# Refining a nanobody against an archaeal nascent polypeptide-associated complex protein

The target, nascent polypeptide-associated complex protein from Archaea: MSKRFAGIKGLSGREALRLMQKMGVGVEELNNVEKVEIKMGPRKIIIENPKVAAIKLQGQIMYQITGGEIKEEEEKLEEQKETVLEEDVKLVAEQAGVSLEEARKALETSGGDLAQAILSLKEKK

The starting binder, a nanobody: DVQLQESGGGLVQAGGSLRLSCAASGSISSFREIGWWRQAPGKEREFVARIRKGGPPRLADSVKGRFTISIDSAENTLALQMNRLKPEDTAVYYCFAVDRTLYWGQGTQVTVSS

A model of the two together, with the target as the first chain:
Amino acid sequence: MSKRFAGIKGLSGREALRLMQKMGVGVEELNNVEKVEIKMGPRKIIIENPKVAAIKLQGQIMYQITGGEIKEEEEKLEEQKETVLEEDVKLVAEQAGVSLEEARKALETSGGDLAQAILSLKEKK
Amino acid sequence: DVQLQESGGGLVQAGGSLRLSCAASGSISSFREIGWWRQAPGKEREFVARIRKGGPPRLADSVKGRFTISIDSAENTLALQMNRLKPEDTAVYYCFAVDRTLYWGQGTQVTVSS
């Protein structure tokens, strides 16, 4: 007997599920879910090994998450230091007509901003 | 290739608000970087705000708390909401986008009178 589906007085969880399906509610249990992450700006909730069900109600979808090990993380208000991506370095080098090393330096100086890096390199003549 | 068209500039009194829009000929959400620069008379271009694909927006320190940058995917436009405008915000505002190359709009004049 599942305690989770005893939400309507006098109905078992299986009976409640069947009634919901008659009303156009689709329920799918998602197996082997390893992790659910909920990011709320600087805060993040991590739920490891939860039980998850997808509930469809007339074009809307909900996820019921139960159990699991809950961990809450807060990202510090950190300086948003953009990492320099190699893809970005190649783009800057092509656009400015410079070497990859020069493009990387310009991106590092601009904090990862592509337009600023390209403009700074084109002004060198 | 990609064309950018700014609108929404004009004359406003200090403390007022303006909303700039930038329409793009390509899908605006697909750009690697999109945003705004400005150039005041006699000064070099100055960064204002940008959004990188998949990342949070970044704004210049001089406009944080007053300006907001956003993308309207339904209208395929980039917006800059400018509140509590000051005379020093007077400039030509340029929309820019980066995908395979750097594209610029023609600019829109914003004038803030005291």

The site is largely helical. It combines hydrophobic target residues (Leu91, Leu114, Ala115, Ile118, Leu119) with acidic Glu87 and Asp88 and polar Gln95 and Gln116, bordered by loops carrying Thr83, Leu85, Gly112 and Asp113. Numbering runs sequentially along each chain, with no antibody scheme.

All structures and all effects on binding are computed, not measured. Each round modifies the reference, the best design so far. This is initially the starting nanobody, which cannot be placed reliably on the target.

## Round 1: E33H

Acidic Glu33 in CDR1, with no assignable contacts, becomes histidine. As far as predicted binding goes, E33H is detrimental. The pose remains uncertain, so contacts cannot explain the loss.

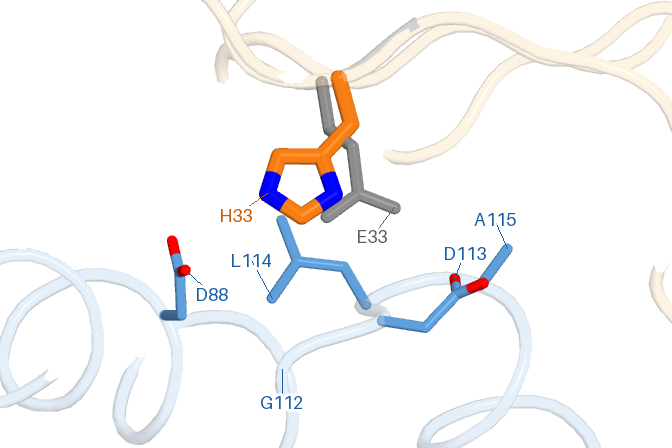
E33H near target Asp113, Leu114 and Ala115, with the old side chain gray, the new one orange and target residues blue. Only one of the repeated predictions is pictured each time, with dashes for its possible hydrogen bonds; the description keeps to bonds found in a majority of the models.

## Round 2: E33K/R58Y

Glu33 reverses charge, and Arg58 in CDR2 becomes aromatic; neither has known partners. This binder is predicted to bind more weakly than the reference. It also lacks a dependable pose, and the two effects cannot be separated.

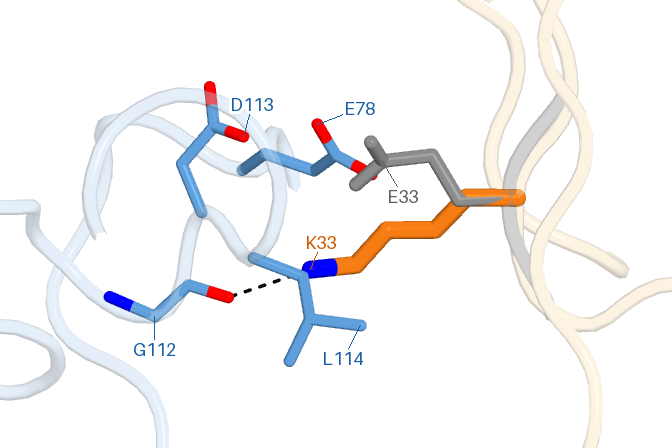
E33K near target Gly112, Asp113 and Leu114, with the old binder laid onto the new pose.

## Round 3: E33S/R52G/V98I/T101R

Glu33 and CDR2's Arg52 shrink, while Val98 and Thr101 in CDR3 grow, all without established contacts. Modelled target binding is diminished. No trustworthy pose emerges to suggest why.

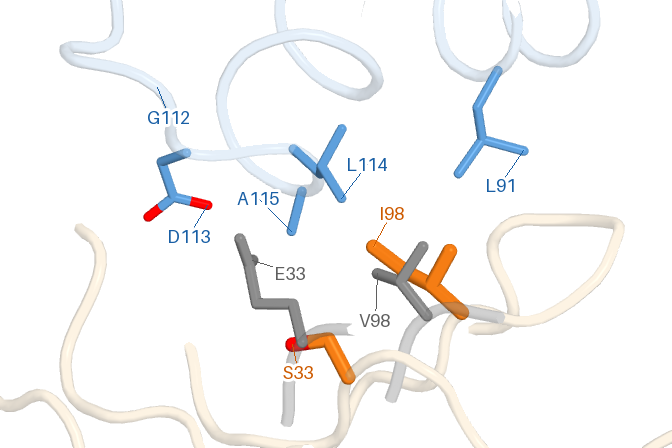
V98I and E33S near target Leu91, Leu114 and Ala115.

## Round 4: E33P/R58T/F96L/L102I

Glu33 and Arg58 lose their charges, and CDR3's Phe96 and Leu102 become other hydrophobic residues; their contacts are unknown. The model estimates that this set diminishes binding, with placement still unresolved. Every variant so far removes Glu33, though only round 1 does so alone. The starting design remains the reference.

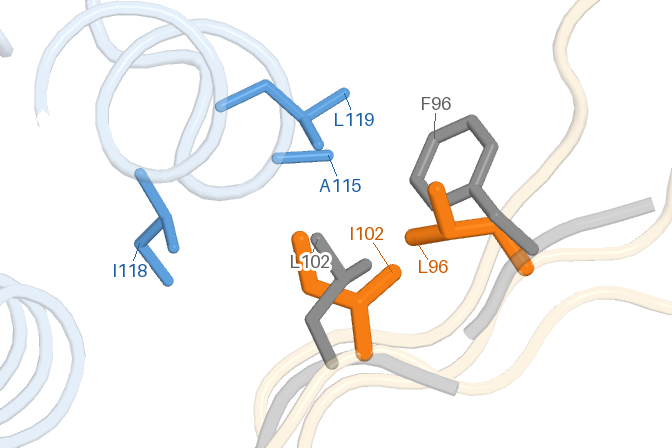
L102I and F96L near target Ala115, Ile118 and Leu119.

## Round 5: G54R

Gly54 in CDR2, with no defined partner, gains a long, positive side chain. In silico, G54R looks like an upgrade, and it becomes the reference. A credible pose now appears, although Arg54 only grazes target Leu85. So light a contact hardly explains the gain; a stiffer loop or attraction to the acidic site may contribute.

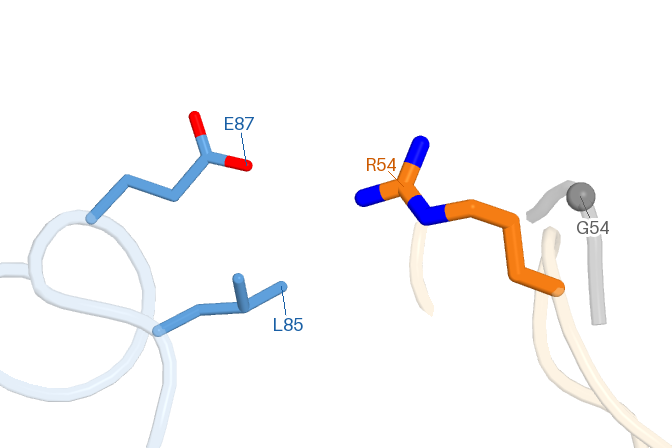
G54R near target Leu85 and Glu87.

## Round 6: R58K/T101H

Arg58 forms a salt bridge with target Asp113 and a hydrogen bond to target Gln116, while Thr101 hydrogen-bonds to target Gln95. For predicted binding, R58K/T101H is neutral, so the reference stays.

Lys58 keeps the salt bridge but loses the hydrogen bond. His101 still bonds to target Gln95 and also rests against it. Similar chemistry at both positions probably makes this an even trade.

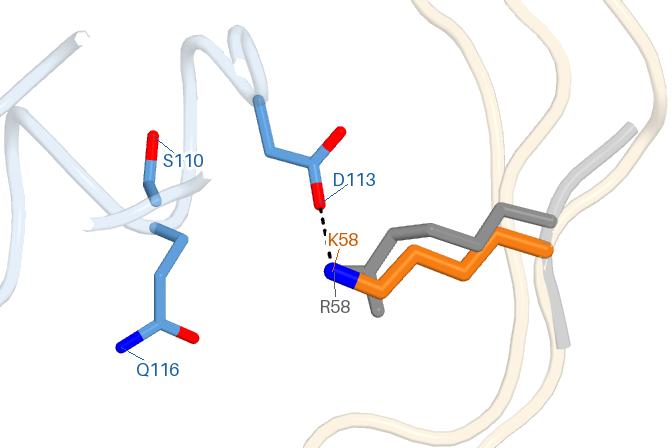
R58K near target Ser110, Asp113 and Gln116.

## Round 7: R52H

Arg52 hydrogen-bonds to the backbone of target Gly112. With histidine here, the binder is expected to bind about as strongly as the reference, which is retained.

His52 bonds to target Asp88 instead, apparently exchanging one polar link for another. Binder Arg54 and Val98 gain packing on target Leu85 and Leu91, while binder Arg32 loses it on target Leu114.

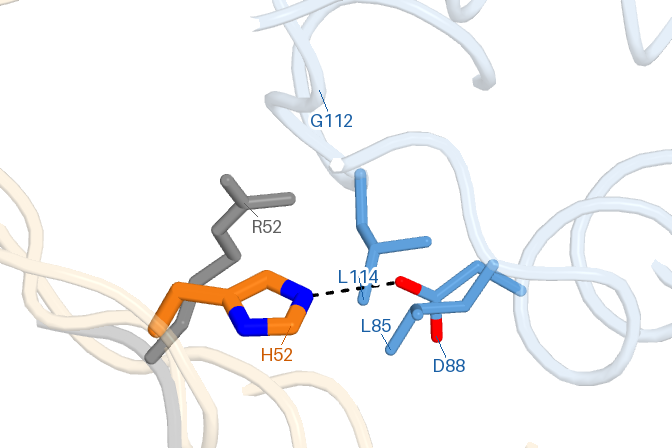
R52H near target Asp88 and Gly112, with the old binder laid onto the new pose.

## Round 8: R52H/D99G

The histidine substitution is paired with removal of the Asp99 side chain, a CDR3 residue that skims target Leu91. Computed binding is preserved, and the reference is unchanged. His52 again reaches target Asp88, and Gly99 remains marginal, suggesting that the aspartate contributes little.

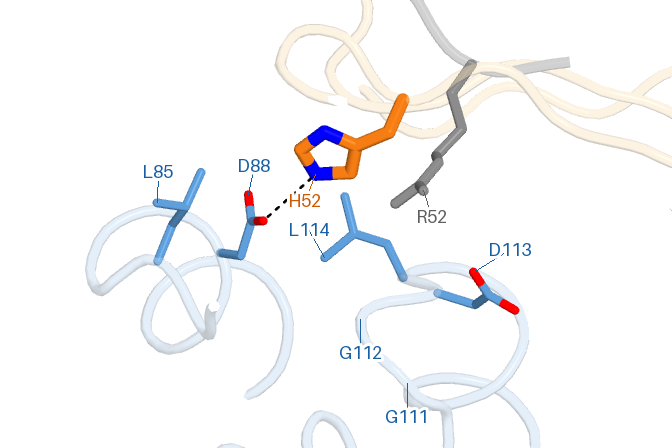
R52H near target Asp88, Gly112 and Leu114.

## Round 9: R52H/K53S/R100G/T101A

Arg52 bonds to target Gly112, and its neighbor Lys53 has no lasting contact. In CDR3, Arg100 bonds to target Gln95 through its backbone, and Thr101 bonds to the same residue. The model estimates that these substitutions boost binding, and all four enter the reference.

His52 bonds to target Asp88, Ser53 stays free, Gly100 keeps the backbone bond, and Ala101 merely brushes target Gln95. Binder Arg32 trades a backbone bond to target Glu87 for a salt bridge, and packing on target Leu85 and Leu91 improves. Since R52H alone looks neutral, the other three probably matter, perhaps by shedding unneeded bulk, but none is isolated.

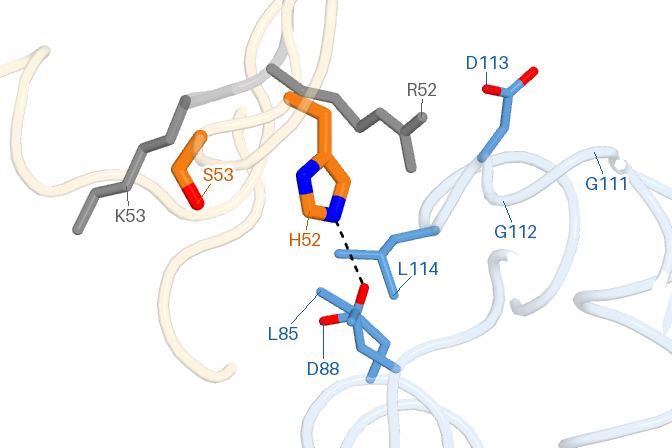
R52H and K53S near target Leu85, Asp88 and Gly112.

## Round 10: G55L/F96E

Gly55 in CDR2 has no stable partner, and Phe96 lies against target Ala115. In silico, G55L/F96E looks like a large upgrade, and both substitutions are carried forward.

Leu55 nestles against target Thr83, Leu85 and Gly112, plausibly burying surface that glycine cannot cover. Glu96 still contacts target Ala115, now joined by the binder's framework Trp37. The leucine offers the clearer explanation, though the two changes are tested together.

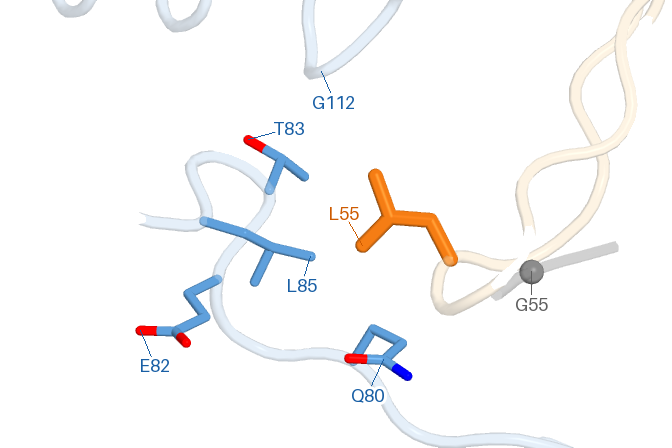
G55L near target Thr83, Leu85 and Gly112.

## Round 11: R32K/L102F

Arg32 in CDR1 forms salt bridges with target Glu87 and Asp88 and lies along target Leu114. Leu102 contacts target Ala115, Ile118 and Leu119. For predicted binding, R32K/L102F is strongly detrimental.

Lys32 keeps the bridge to target Glu87 but leaves Asp88 and shifts from Leu114 to Leu91. Phe102 gains a backbone bond to target Gln95 but loses Ile118. Weaker charge pairing and a poorer hydrophobic fit could both contribute.

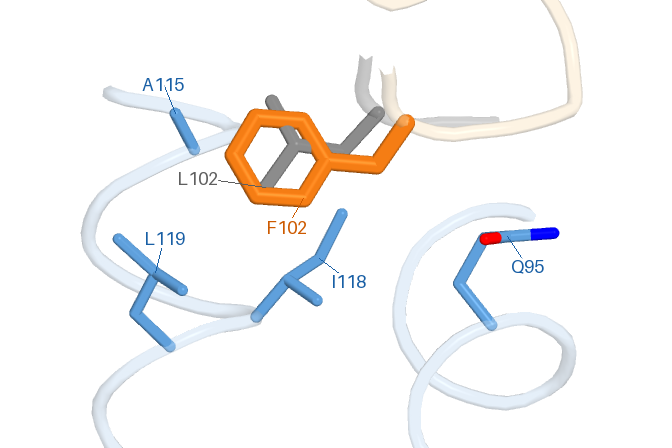
L102F near target Gln95, Ala115, Ile118 and Leu119.

## Round 12: R54L/L55R/P56G/G100R

Arg54 rests on target Leu85, Leu55 covers target Thr83, Leu85 and Gly112, Pro56 has no regular contact, and Gly100 makes its backbone bond to target Gln95. The variant is predicted to bind more weakly than the reference.

Leu54 and Arg100 preserve their predecessors' contacts, and Gly56 makes none. Arg55 replaces the leucine's packing with a hydrogen bond to the backbone of target Thr83. That lost packing is a plausible cause, as is a looser loop without proline.

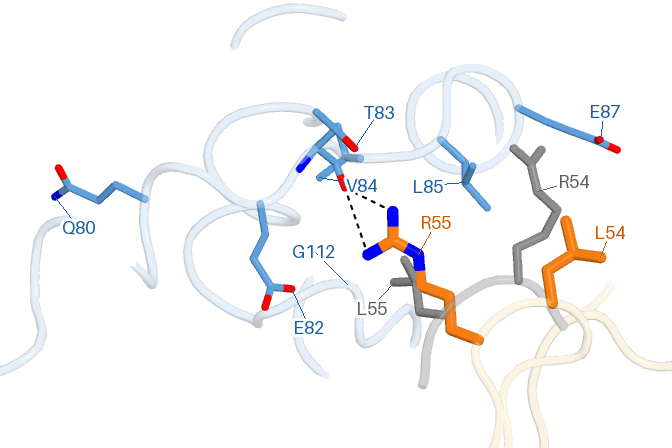
L55R and R54L near target Thr83, Leu85 and Gly112.

## Round 13: E33L/G100A

Glu33 sits near the like charge of target Asp113, but packs against target Leu114 and hydrogen-bonds to the backbone of target Leu114 and Ala115. Gly100 bonds to target Gln95. With E33L/G100A, modelled binding is greatly diminished, and the pose becomes unreliable.

Glutamate probably caps exposed backbone NH groups at the start of the target helix, which leucine cannot do. This fits the earlier losses at position 33, although G100A may share responsibility.

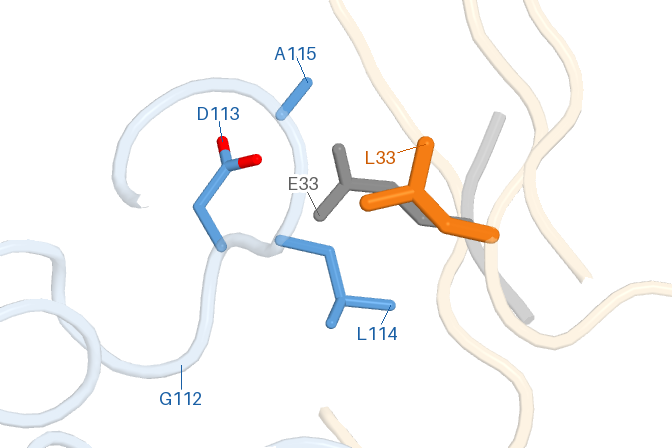
E33L near target Asp113, Leu114 and Ala115.

## Round 14: P56I/E96F

Pro56 lacks a steady partner, and Glu96 contacts target Ala115. The model estimates that P56I/E96F leaves binding essentially unchanged, so neither is adopted.

Ile56 gains packing and a backbone hydrogen bond with target Gln80. Phe96 keeps the contact with target Ala115, while binder Trp37 loses it. The tolerated return of phenylalanine hints that Leu55 drives the round 10 gain, unless the two substitutions here offset each other.

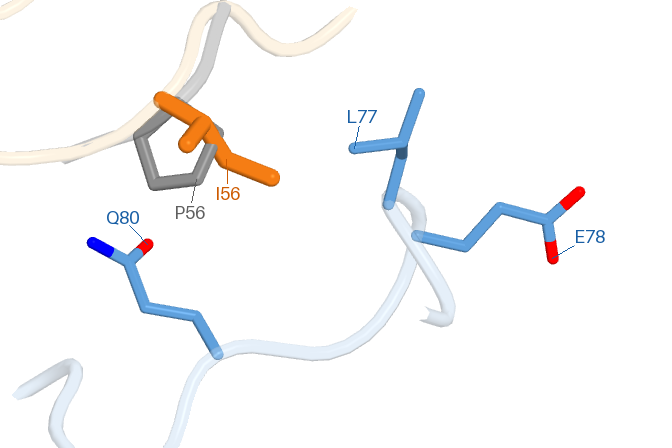
P56I near target Leu77, Glu78 and Gln80.

## Round 15: I34V

Ile34 in CDR1, which makes no persistent target contact, is shortened by one carbon. In silico, I34V looks like a wash, and the reference stands. Val34 also stays clear of the target, which probably explains the tolerance.

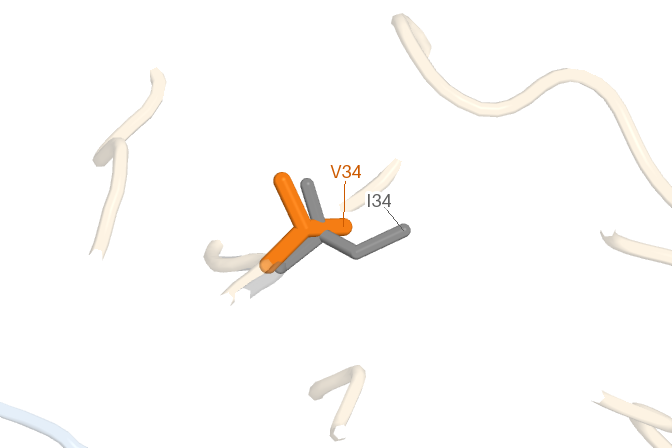
I34V, with no target residue close enough to be drawn.

## Round 16: L55I

Leu55, lying against target Thr83, Leu85 and Gly112, becomes its isomer. In terms of predicted binding, L55I is neutral, and leucine stays. Ile55 loses target Leu85, while binder Arg50 and His52 gain packing on target Asp113 and Leu114. Hydrophobic bulk seems more important here than exact branching.

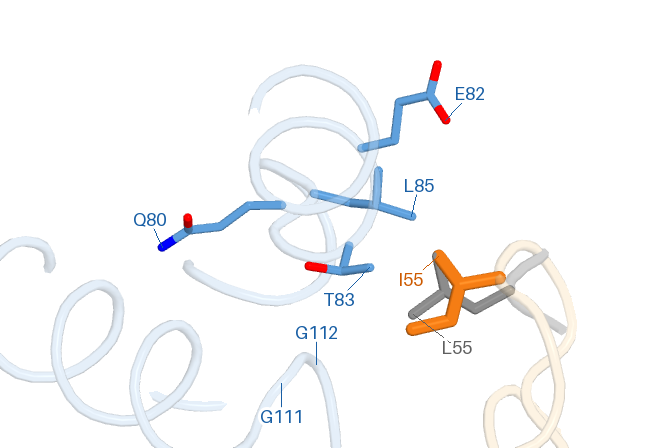
L55I near target Thr83, Leu85 and Gly112.

## Round 17: E96D/G100N

Glu96 contacts target Ala115, and Gly100 supplies the backbone bond to target Gln95. This double variant is expected to bind more weakly than the reference.

Asn100 keeps the bond, but the shorter Asp96 scarcely reaches target Ala115. Packing on target Leu85, Leu91 and Leu114 is also lost elsewhere, despite new contacts with target Glu87 and Asp113. Either substitution might unsettle the fit.

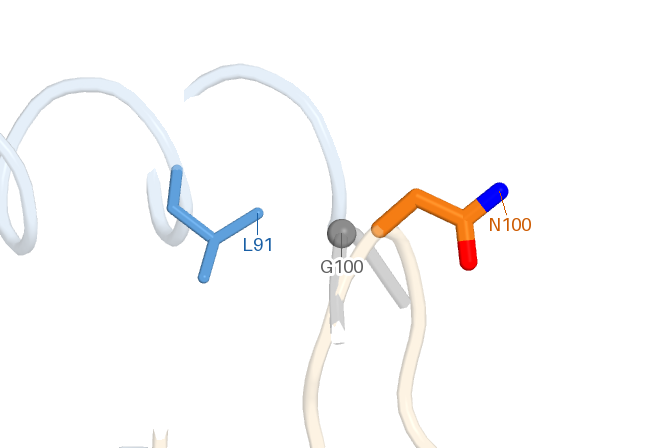
G100N near target Leu91.

## Round 18: R32K

Arg32, which bridges target Glu87 and Asp88 and packs against target Leu114, now becomes lysine alone. Computed binding is diminished.

Lys32 retains only the bridge to target Glu87, and binder Glu44 approaches the like-charged target Glu123. Arginine's broad guanidinium group likely spans two carboxylates better than lysine's amine can. The larger loss in round 11 suggests that L102F adds its own penalty.

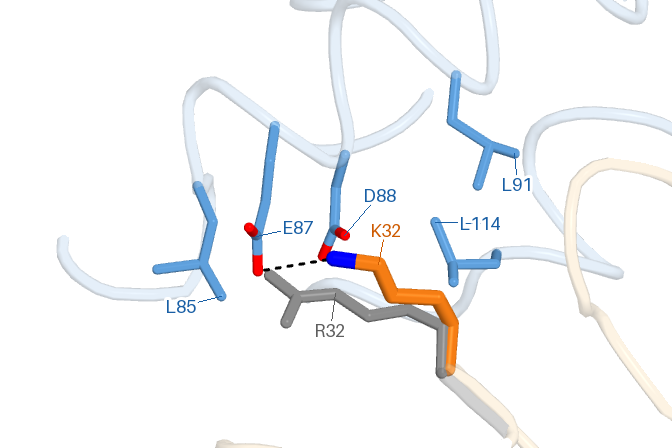
R32K near target Glu87, Asp88 and Leu114.

## What this target wants from a binder

The best design is the round 10 variant, R52H/K53S/G54R/G55L/F96E/R100G/T101A. It is predicted to bind far better than the start, with moderate confidence in the interface.

Its sequence: DVQLQESGGGLVQAGGSLRLSCAASGSISSFREIGWWRQAPGKEREFVARIHSRLPPRLADSVKGRFTISIDSAENTLALQMNRLKPEDTAVYYCEAVDGALYWGQGTQVTVSS

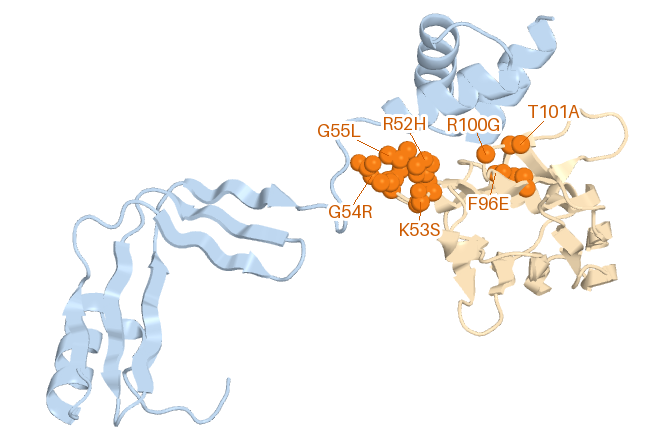
The final complex, with the target pale blue, the binder pale orange and side chains that differ from the start as orange spheres.

The predictions favor arginine at binder position 32, spanning target Glu87 and Asp88, and glutamate at 33, bonding to the backbone of target Leu114 and Ala115. Binder Arg50 and Arg58 pair with target Asp113, with lysine apparently tolerated at 58. Position 52 accepts histidine or arginine as a hydrogen-bonding partner.

They also favor Arg54 over glycine and leucine or isoleucine at 55, against the target loops. Binder Trp37, Val98, Leu102 and Trp104 cover the hydrophobic helical surface. Position 96 seems to need enough length to reach target Ala115, as glutamate and phenylalanine do. Small residues at 53, 100 and 101 are favored only as a group.

The predictions argue against replacing Glu33 or Arg32. On weaker evidence from combined substitutions, they also discourage arginine at 55, aspartate at 96, phenylalanine at 102 and enlarging Gly100.